# Meeting a Strand and a Greasy Groove: A Nanobody Against FlbD

A binding site that is part backbone and part oil poses two problems at once. A β-strand offers backbone hydrogen-bonding groups, which a binder can pair with only by laying its own backbone alongside. Nearby helices offer hydrophobic side chains, which reward close, water-excluding contact. Acidic side chains on the strand add a third demand, since their charge must be answered or left in water.

The target here is the flagellar protein FlbD from the Terrabacteria group, and the binder is a nanobody. All structures and all verdicts on binding below are computed, resting on how a structure prediction model scored each interface; none was measured. Binder residues are numbered sequentially along the chain, not by an antibody scheme.

Target sequence: MIELKRLNGEIYYLNPLLIETVEARPDVVITLITGKKLVVANTLDEVLAAFQSAMRLFTPTQVAWEVFKNTRHES

Starting binder sequence: QVQLVESGGGLVQPGRSLRLSCAASGYGTIFIHMAWYRQAPGKQRELVASIILFGPTEYADSVKGRFTISRDNGKNTVYLQMNSLKPEDTAVYYCNVALKKYWGQGTQVTVSS

Predicted complex (target, then binder):
């Protein structure tokens, strides 16, 4: 989940896998895979950083499989 | 308004490599999902590889270990490195962004002796 702020100051959480596009013109607009658009108060850099951090939660699954195929490791 | 331009296709012998590129145009738009599809004559278009911004990649079983999808961070450019090409890989390859929403014109890849 990523934390976003609406223009009115409300906080809400979004599943990053639902995001289709992110635009900055001049407000940051997130378009969901459903076609719904969300205008957020966050900067583009803030949205991308939050998205990158959230993707690390999915990346361990992919990276772990590649590592397990080539080496054994203790986590 | 979204334009996709593929390049890098061609005619090659089996066992050789090709690298496909696709640039998606957009004014400040960042696409989360990018993919490569292919369509052989008389067949349905099939997913070859997909990539999520900062996230995982996925591959069709028939290309795992031979093809690698990659993208430039913060840009809408996606690549497909195709190694150990086989005649079965012959198809028109299509760049896709936004989960089947926007498509390029396609680039022909032919693998033949």
């Amino acid at each position: 989940m990523i934390e976003l702020k609406r223009l009115n100051g409300e906080i809400y959480y979004l599943n990053p896998l639902l995001i289709e596009t992110v635009e900055a013109r001049p407000d940051v607009v997130i378009t969901l895979i459903t076609g719904k658009k969300l205008v957020v108060a966050n900067t583009l850099d803030e949205v991308l950083a939050a998205f990158q951090s959230a993707m690390r939660l999915f990346t361990p699954t992919q990276v772990a499989w590649e590592v397990f195929k080539n080496t054994r490791h203790e986590s | 308004q979204v334009q996709l331009v593929e390049s890098g296709g061609g005619l090659v012998q089996p066992g050789r490599s090709l690298r496909l590129s696709c640039a998606a145009s957009g004014y400040g738009t960042i696409f989360i999902h990018m993919a490569w599809y292919r369509q052989a004559p008389g067949k349905q278009r099939e997913l070859v590889a997909s990539i999520i911004l900062f996230g995982p990649t996925e591959y069709a079983d028939s290309v795992k270990g031979r093809f690698t999808i990659s993208r430039d961070n913060g840009k809408n450019t996606v690549y497909l490195q195709m190694n150990s090409l086989k005649p079965e890989d012959t198809a028109v390859y299509y760049c896709n962004v936004a989960l089947k929403k926007y498509w390029g014109q396609g680039t022909q890849v032919t693998v033949s002796s």

In the starting model, CDR1 of the binder lay along the target strand. Binder I30 and I32 made backbone-to-backbone hydrogen bonds with target V22 and E20. The I30 side chain rested against target L44 and L48, and I32 against I19, E20 and F51. Binder T29 and F31 both met T21. In CDR2, binder L53 and F54 covered target F51. In CDR3, A98 touched E20 and K101 formed a salt bridge with it. This was the first working design.

## Design 1: T29M, F54H, G55V

This design changed one CDR1 residue and two neighbors in CDR2. Against the working design, the triple variant was predicted to lose heavily on affinity, so it was set aside. T29 had contacted target T21 and E23, F54 had covered F51 and Q52, and G55 had only grazed M55. No trustworthy placement was predicted for the replacements. One plausible factor is that histidine is a smaller, more polar ring than phenylalanine, poorly matched to target F51, but the three substitutions cannot be separated.

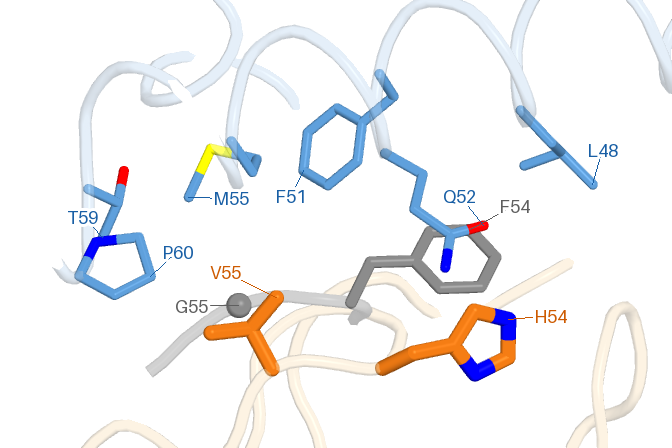
Binder substitutions F54H and G55V near target L48, F51, Q52, M55, T59 and P60, with the old side chains in gray, the new ones in orange and the target's residues in blue. Only one of the repeated predictions is pictured each time, with dashes for its possible hydrogen bonds; the description keeps to bonds found in a majority of the models.

## Design 2: A98G, K100G

Both substitutions put glycine into CDR3. Following them, predicted binding to the target was essentially unaltered, and the working design stayed as it was. A98 had rested on target E20, and G98 only brushed it; residue 100 had no steady partner before or after. Binder P56 gained a contact with T61. The likely reading is that alanine's single methyl group had little to lose.

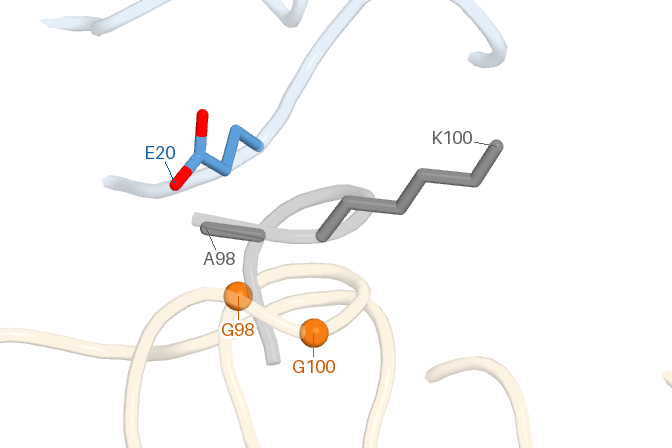
Binder substitutions A98G and K100G near target E20.

## Design 3: G28M, I32H

Here two CDR1 positions changed along the target strand. Relative to the working design, the pair was predicted to weaken the association, and it was not kept. M28 gained a backbone-to-backbone hydrogen bond with target A24. H32 kept its backbone pairing with E20, and its side chain hydrogen-bonded to the backbone of I19, yet it no longer packed against the I19 side chain. The whole pose shifted, and binder I30 lost L44. Placing a more polar side chain in a hydrophobic setting may have cost more than the new hydrogen bonds returned.

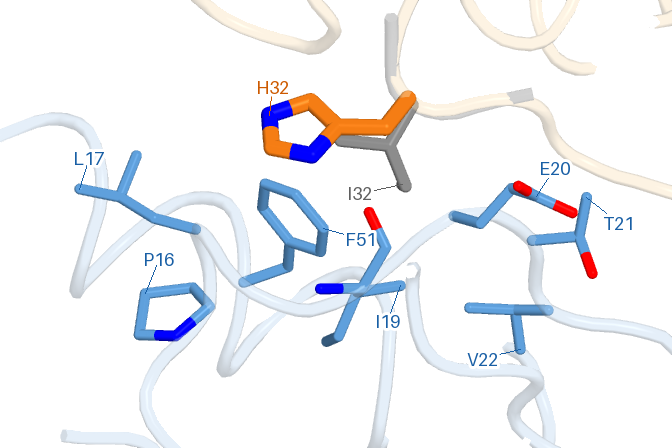
Binder substitution I32H near target P16, L17, I19, E20, T21, V22 and F51.

## Design 4: I30F, G55F

This design placed a phenylalanine in CDR1 and another in CDR2. With both, the predicted affinity of the binder for the target fell, and the working design stood. F30 kept the backbone pairing with target V22 and the contact with L44, but lost L48. F55, by contrast, gained a broad hydrophobic footprint on M55, F58, T59, P60 and V63. Because the gain at 55 looks favorable, the bulkier ring at 30 is the likelier source of trouble, though this pair alone cannot prove it.

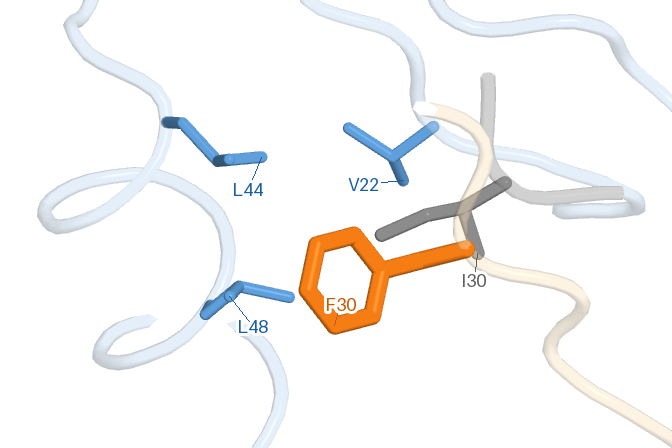
Binder substitution I30F near target V22, L44 and L48.

## Design 5: Y27E, G28K, F54S

Two charged residues entered CDR1 and a serine entered CDR2. The binder with these substitutions was predicted to be a far weaker hit than the working design, and it was discarded. Y27 had grazed target R25, G28 had grazed V22, E23 and A24, and F54 had covered F51 and Q52. None of the new residues could be placed with confidence. Serine's small, polar side chain cannot replace a phenylalanine ring, which may explain part of the loss.

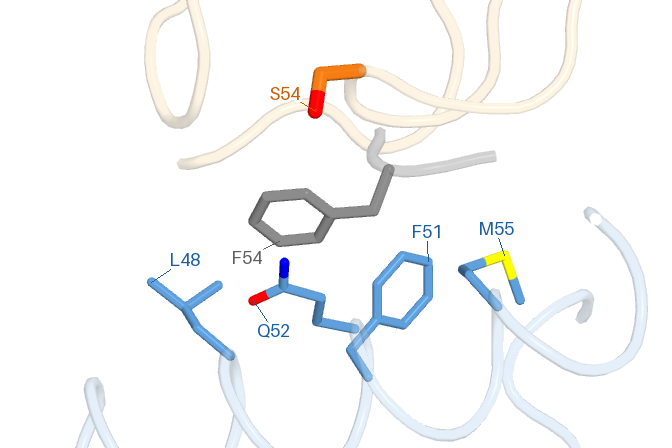
Binder substitution F54S laid onto the earlier design's pose, near target L48, F51, Q52 and M55.

## Design 6: G26K, I30T, I52Y

This design altered two CDR1 positions and one in CDR2. Against the working design, it was predicted to lose on affinity, so nothing was carried forward. K26 merely brushed target E23. T30 retained the backbone hydrogen bond with V22 but lost its packing on both L44 and L48. Y52 now packed on M55, where I52 had lightly touched L17, F51 and M55. Threonine's smaller, more polar side chain probably left the two leucines poorly covered.

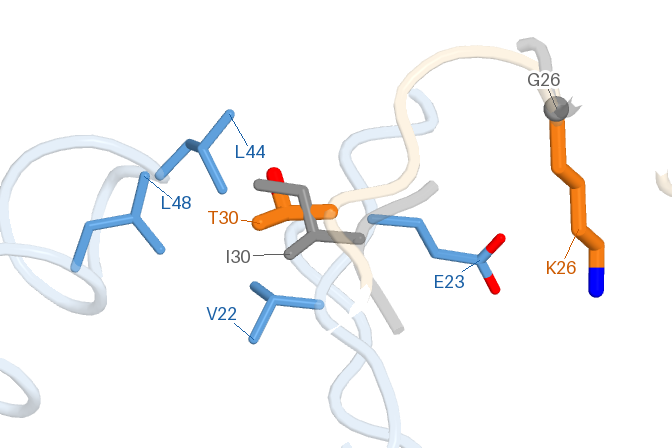
Binder substitutions I30T and G26K near target V22, E23, L44 and L48.

## Design 7: I30V, I32T, L53Y

Three hydrophobic positions changed together. Following these substitutions, predicted binding to the target was greatly reduced, and the working design was retained. The originals had covered target L44 and L48 (I30), I19, E20 and F51 (I32), and F51 again (L53). No reliable pose emerged for the new residues, so their contacts cannot be compared. The polar hydroxyl of T32, in a largely hydrophobic setting, is one possible contributor among three.

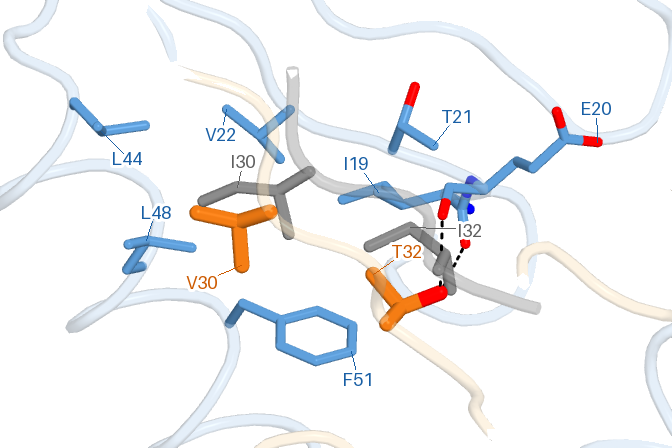
Binder substitutions I32T and I30V near target I19, E20, T21, V22, L44, L48 and F51.

## Design 8: F31L, P56S

One substitution fell in CDR1 and one in CDR2. Relative to the working design, the pair was predicted to weaken the association with the target, and it was dropped. F31 had packed on target T21, whereas P56 had no steady contact to lose. The new side chains were not placed reliably. Loss of the aromatic ring at 31 is a reasonable suspect, but the pair leaves the question open.

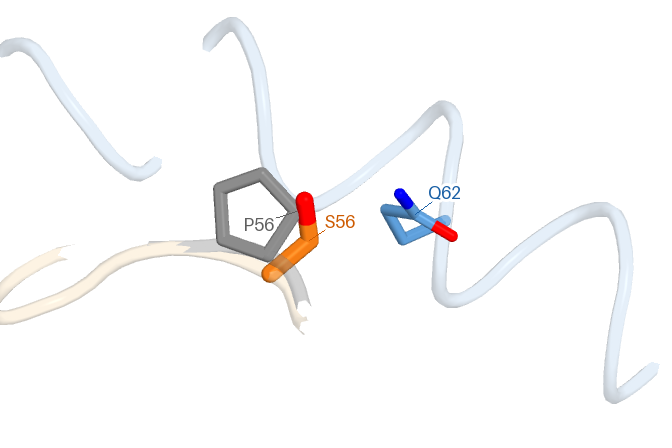
Binder substitution P56S laid onto the earlier design's pose, near target Q62.

## Design 9: T29D, I52L

An acidic residue entered CDR1, and leucine replaced isoleucine in CDR2. With these substitutions, the predicted affinity fell sharply, and the working design did not change. T29 had packed on target T21 and E23; I52 had only light contacts with L17, F51 and M55. The model gave no dependable position for either replacement. Aspartate would bring negative charge close to the target's own E23, so repulsion is a likely part of the loss.

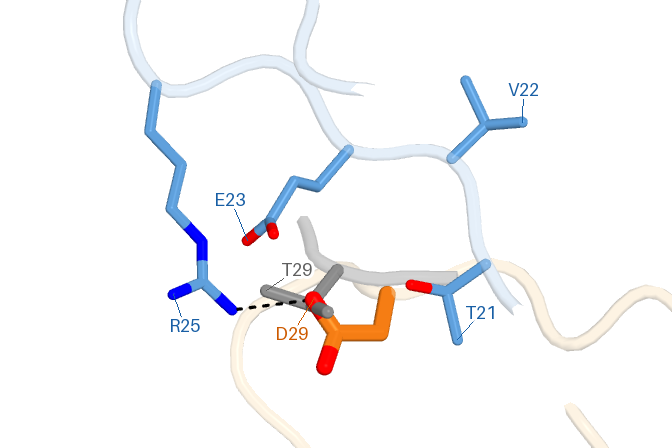
Binder substitution T29D near target T21, V22, E23 and R25.

## Design 10: I30R, I32L, L53Q

This design revisited the three hydrophobic positions of Design 7. The binder carrying it was predicted to be a much weaker hit than the working design, and it went no further. Again the new residues had no credible placement against target L44, L48, I19, E20 and F51, which the originals had covered. Arginine's charge and glutamine's polarity both suit hydrophobic surroundings badly, which probably contributed. The effect of I32L cannot be read from this combination.

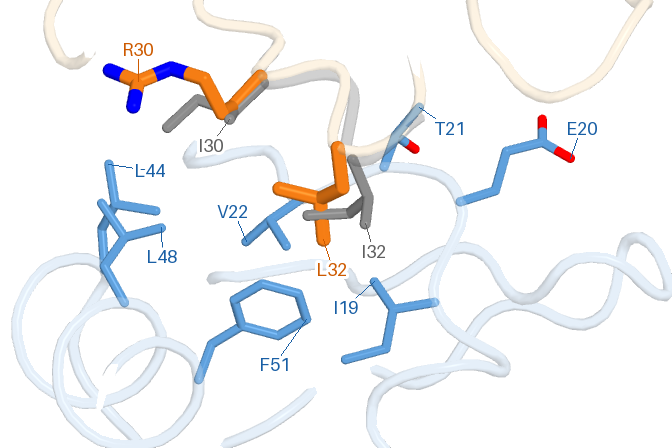
Binder substitutions I32L and I30R laid onto the earlier design's pose, near target I19, E20, T21, V22, L44, L48 and F51.

## Design 11: L53I, G55P

Both substitutions lay in CDR2. Against the working design, the variant was predicted to lose on affinity, so neither was kept. I53 still packed on target F51, as L53 had. P55 lost the slight contact G55 had made with M55. Elsewhere, binder E58 gained T61 and L99 gained F68. These contacts do not account for the decline.

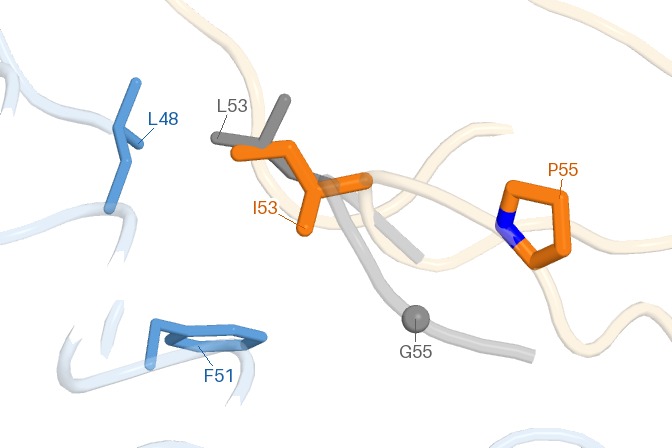
Binder substitutions L53I and G55P, with the old binder laid onto the new pose, near target L48 and F51.

## Design 12: F31Y, H33F

Two aromatic substitutions were made in CDR1. Following them, predicted binding to the target was enhanced, and both entered the working design. Y31 kept the contact with target T21. H33 had grazed L17 and I19; F33 instead grazed V67. The more hydrophobic ring at 33 may suit that valine better, but such light contacts explain the gain only weakly, and the two substitutions were not tested apart.

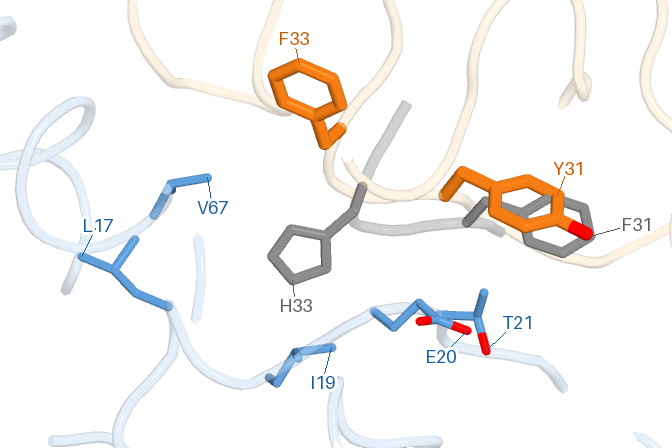
Binder substitutions H33F and F31Y near target L17, I19, E20, T21 and V67.

## Design 13: I52P, K101R

This design put proline into CDR2 and exchanged one basic residue for another in CDR3. Relative to the working design, the pair was predicted to weaken the association greatly, and it was rejected. I52 had only brushed target M55, while K101 had held a salt bridge with E20. Neither replacement was confidently placed. Arginine preserves the positive charge, so charge alone does not explain the result; proline's rigid backbone may have disturbed the loop.

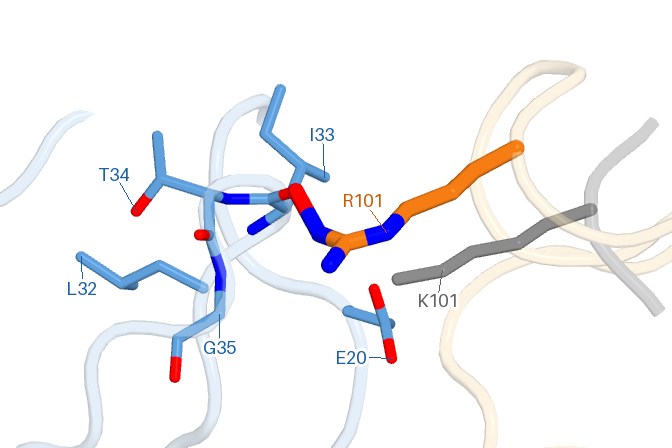
Binder substitution K101R near target E20, L32, I33, T34 and G35.

## Design 14: F54Y, G55Y

Adjacent CDR2 positions both became tyrosine. With these substitutions, the predicted affinity of the binder for the target rose, and the working design now carried them. Y54 still covered target L48, F51 and Q52, though it gave up M55. Y55 took over M55, added F58 and V63, and hydrogen-bonded through its side chain to the backbone of T59. Where glycine had no side chain to offer, a large aromatic one probably filled exposed hydrophobic surface.

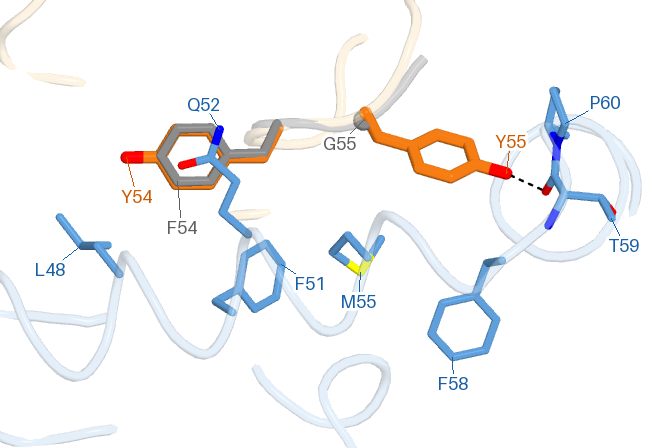
Binder substitutions F54Y and G55Y near target L48, F51, Q52, M55, F58, T59 and P60.

## Design 15: Y31W, Y55F, L99P

This design changed one residue in each CDR. The binder with these substitutions was predicted to be a stronger hit than the working design, and it replaced it. W31 kept target T21 and added E20. F55 gave up the hydrogen bond to T59 but added P60 to its contacts with M55, F58 and V63. P99 held the same partners as L99, V67 and F68, while the unchanged F33 now packed firmly on V67. Greater hydrophobic coverage is the likely common thread, with credit shared among the three.

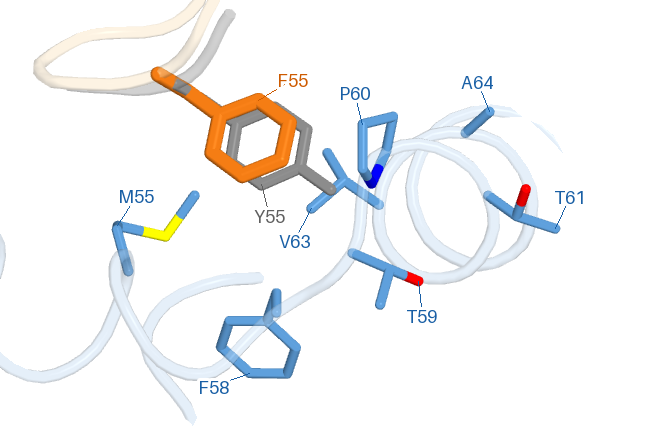
Binder substitution Y55F near target M55, F58, T59, P60, T61, V63 and A64.

## Design 16: I52P, Y54N, K100Y

Two CDR2 positions and one in CDR3 changed. Against the working design, this variant was predicted to lose heavily on affinity, and it was abandoned. I52 had lightly touched target M55, V63 and V67; Y54 had covered L48, F51 and Q52; K100 had grazed T71 and E74. No new side chain had a trustworthy position. Asparagine lacks the aromatic surface of Y54, a probable but unisolated cause.

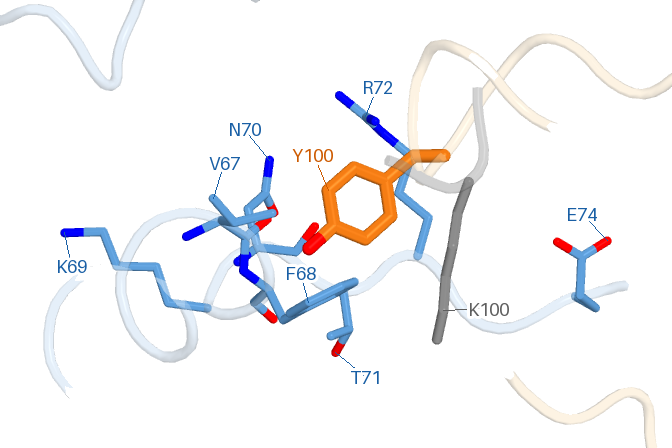
Binder substitution K100Y laid onto the earlier design's pose, near target V67, F68, K69, N70, T71, R72 and E74.

## Design 17: W31L, F55Y

One substitution removed an aromatic ring from CDR1, and the other returned tyrosine to CDR2. Following them, predicted binding was greatly reduced, and the working design remained. L31 only grazed target E20 and T21, which W31 had packed against. Y55 still covered M55, P60 and V63 and hydrogen-bonded through its side chain to the backbone of F58 and T59. Since position 55 stayed well engaged, the lost aromatic surface at 31 is the likelier weakness, though not an isolated one.

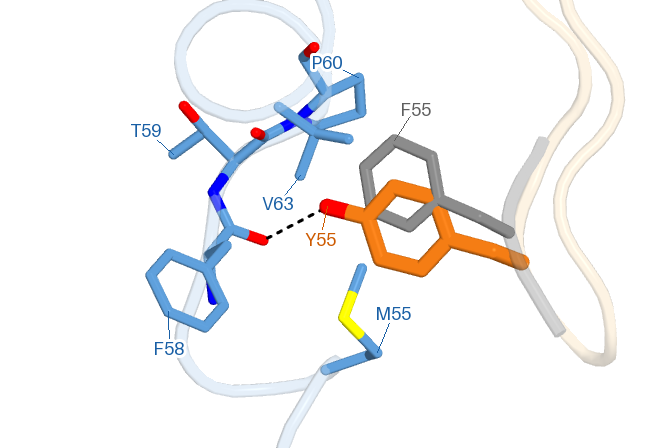
Binder substitution F55Y near target M55, F58, T59, P60 and V63.

## Design 18: Y54L, Y102L

Leucine replaced tyrosine in both CDR2 and CDR3. Relative to the working design, the pair was predicted to weaken the association with the target greatly, and it was not adopted. L54 kept target L48 and Q52 but lost F51, and L102 lost a faint contact with E20. The pose shifted, and L53 also came away from F51. Leucine is hydrophobic but not aromatic, which may be why it served F51 poorly.

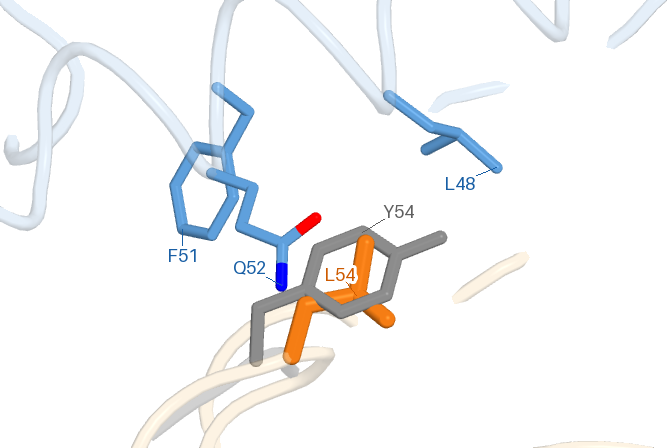
Binder substitution Y54L near target L48, F51 and Q52.

## The best design and its lessons

The best design was the one reached in Design 15, which differs from the start by F31W, H33F, F54Y, G55F and L99P. It was predicted to bind far better than the starting binder.

Final binder sequence: QVQLVESGGGLVQPGRSLRLSCAASGYGTIWIFMAWYRQAPGKQRELVASIILYFPTEYADSVKGRFTISRDNGKNTVYLQMNSLKPEDTAVYYCNVAPKKYWGQGTQVTVSS

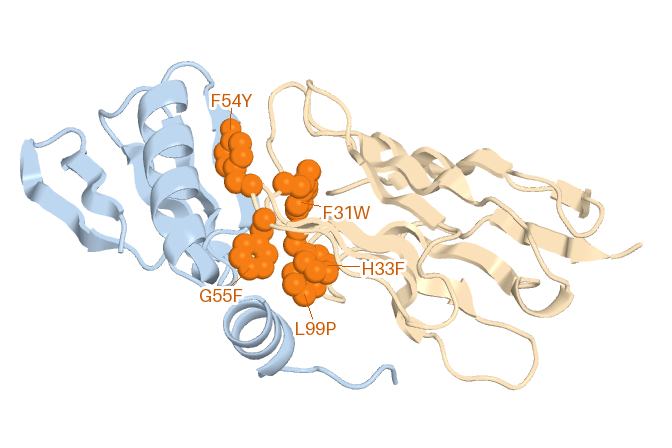
The whole final complex, with the target in pale blue, the binder in pale orange and the side chains that differ from the start shown as orange spheres.

The predictions favor a binder that meets the strand with its backbone and the helices with hydrophobic, often aromatic, side chains. Binder I30 and I32 pair with target V22 and E20 while covering L44, L48, I19 and F51. Every replacement tried at either position came in a losing combination, so isoleucine is the safest choice at both, although no single change was isolated. Position 29 is best left as threonine, which contacts T21 and hydrogen-bonds to E23; an acidic residue there is a poor prospect.

Position 31 appears to want an aromatic ring over E20 and T21: tyrosine and tryptophan appeared in improved designs, while leucine appeared twice in weaker ones. Position 54 likewise favors phenylalanine or tyrosine against L48 and F51, with histidine, serine, asparagine and leucine all in losing sets. At 55, a large aromatic residue covers M55, F58 and V63; valine and proline found no such footing. Phenylalanine at 33 and proline at 99 sit well against V67 and F68, though neither was tested alone.

K101 should keep its salt bridge with E20, since the only alternative tried came with a large predicted loss alongside I52P. Proline at 52 is best avoided, having appeared in two failed combinations. Positions 98 and 100 seem more forgiving, as glycine at both changed little. Above all, the predictions advise against placing polar or charged side chains where the helices present leucine and phenylalanine.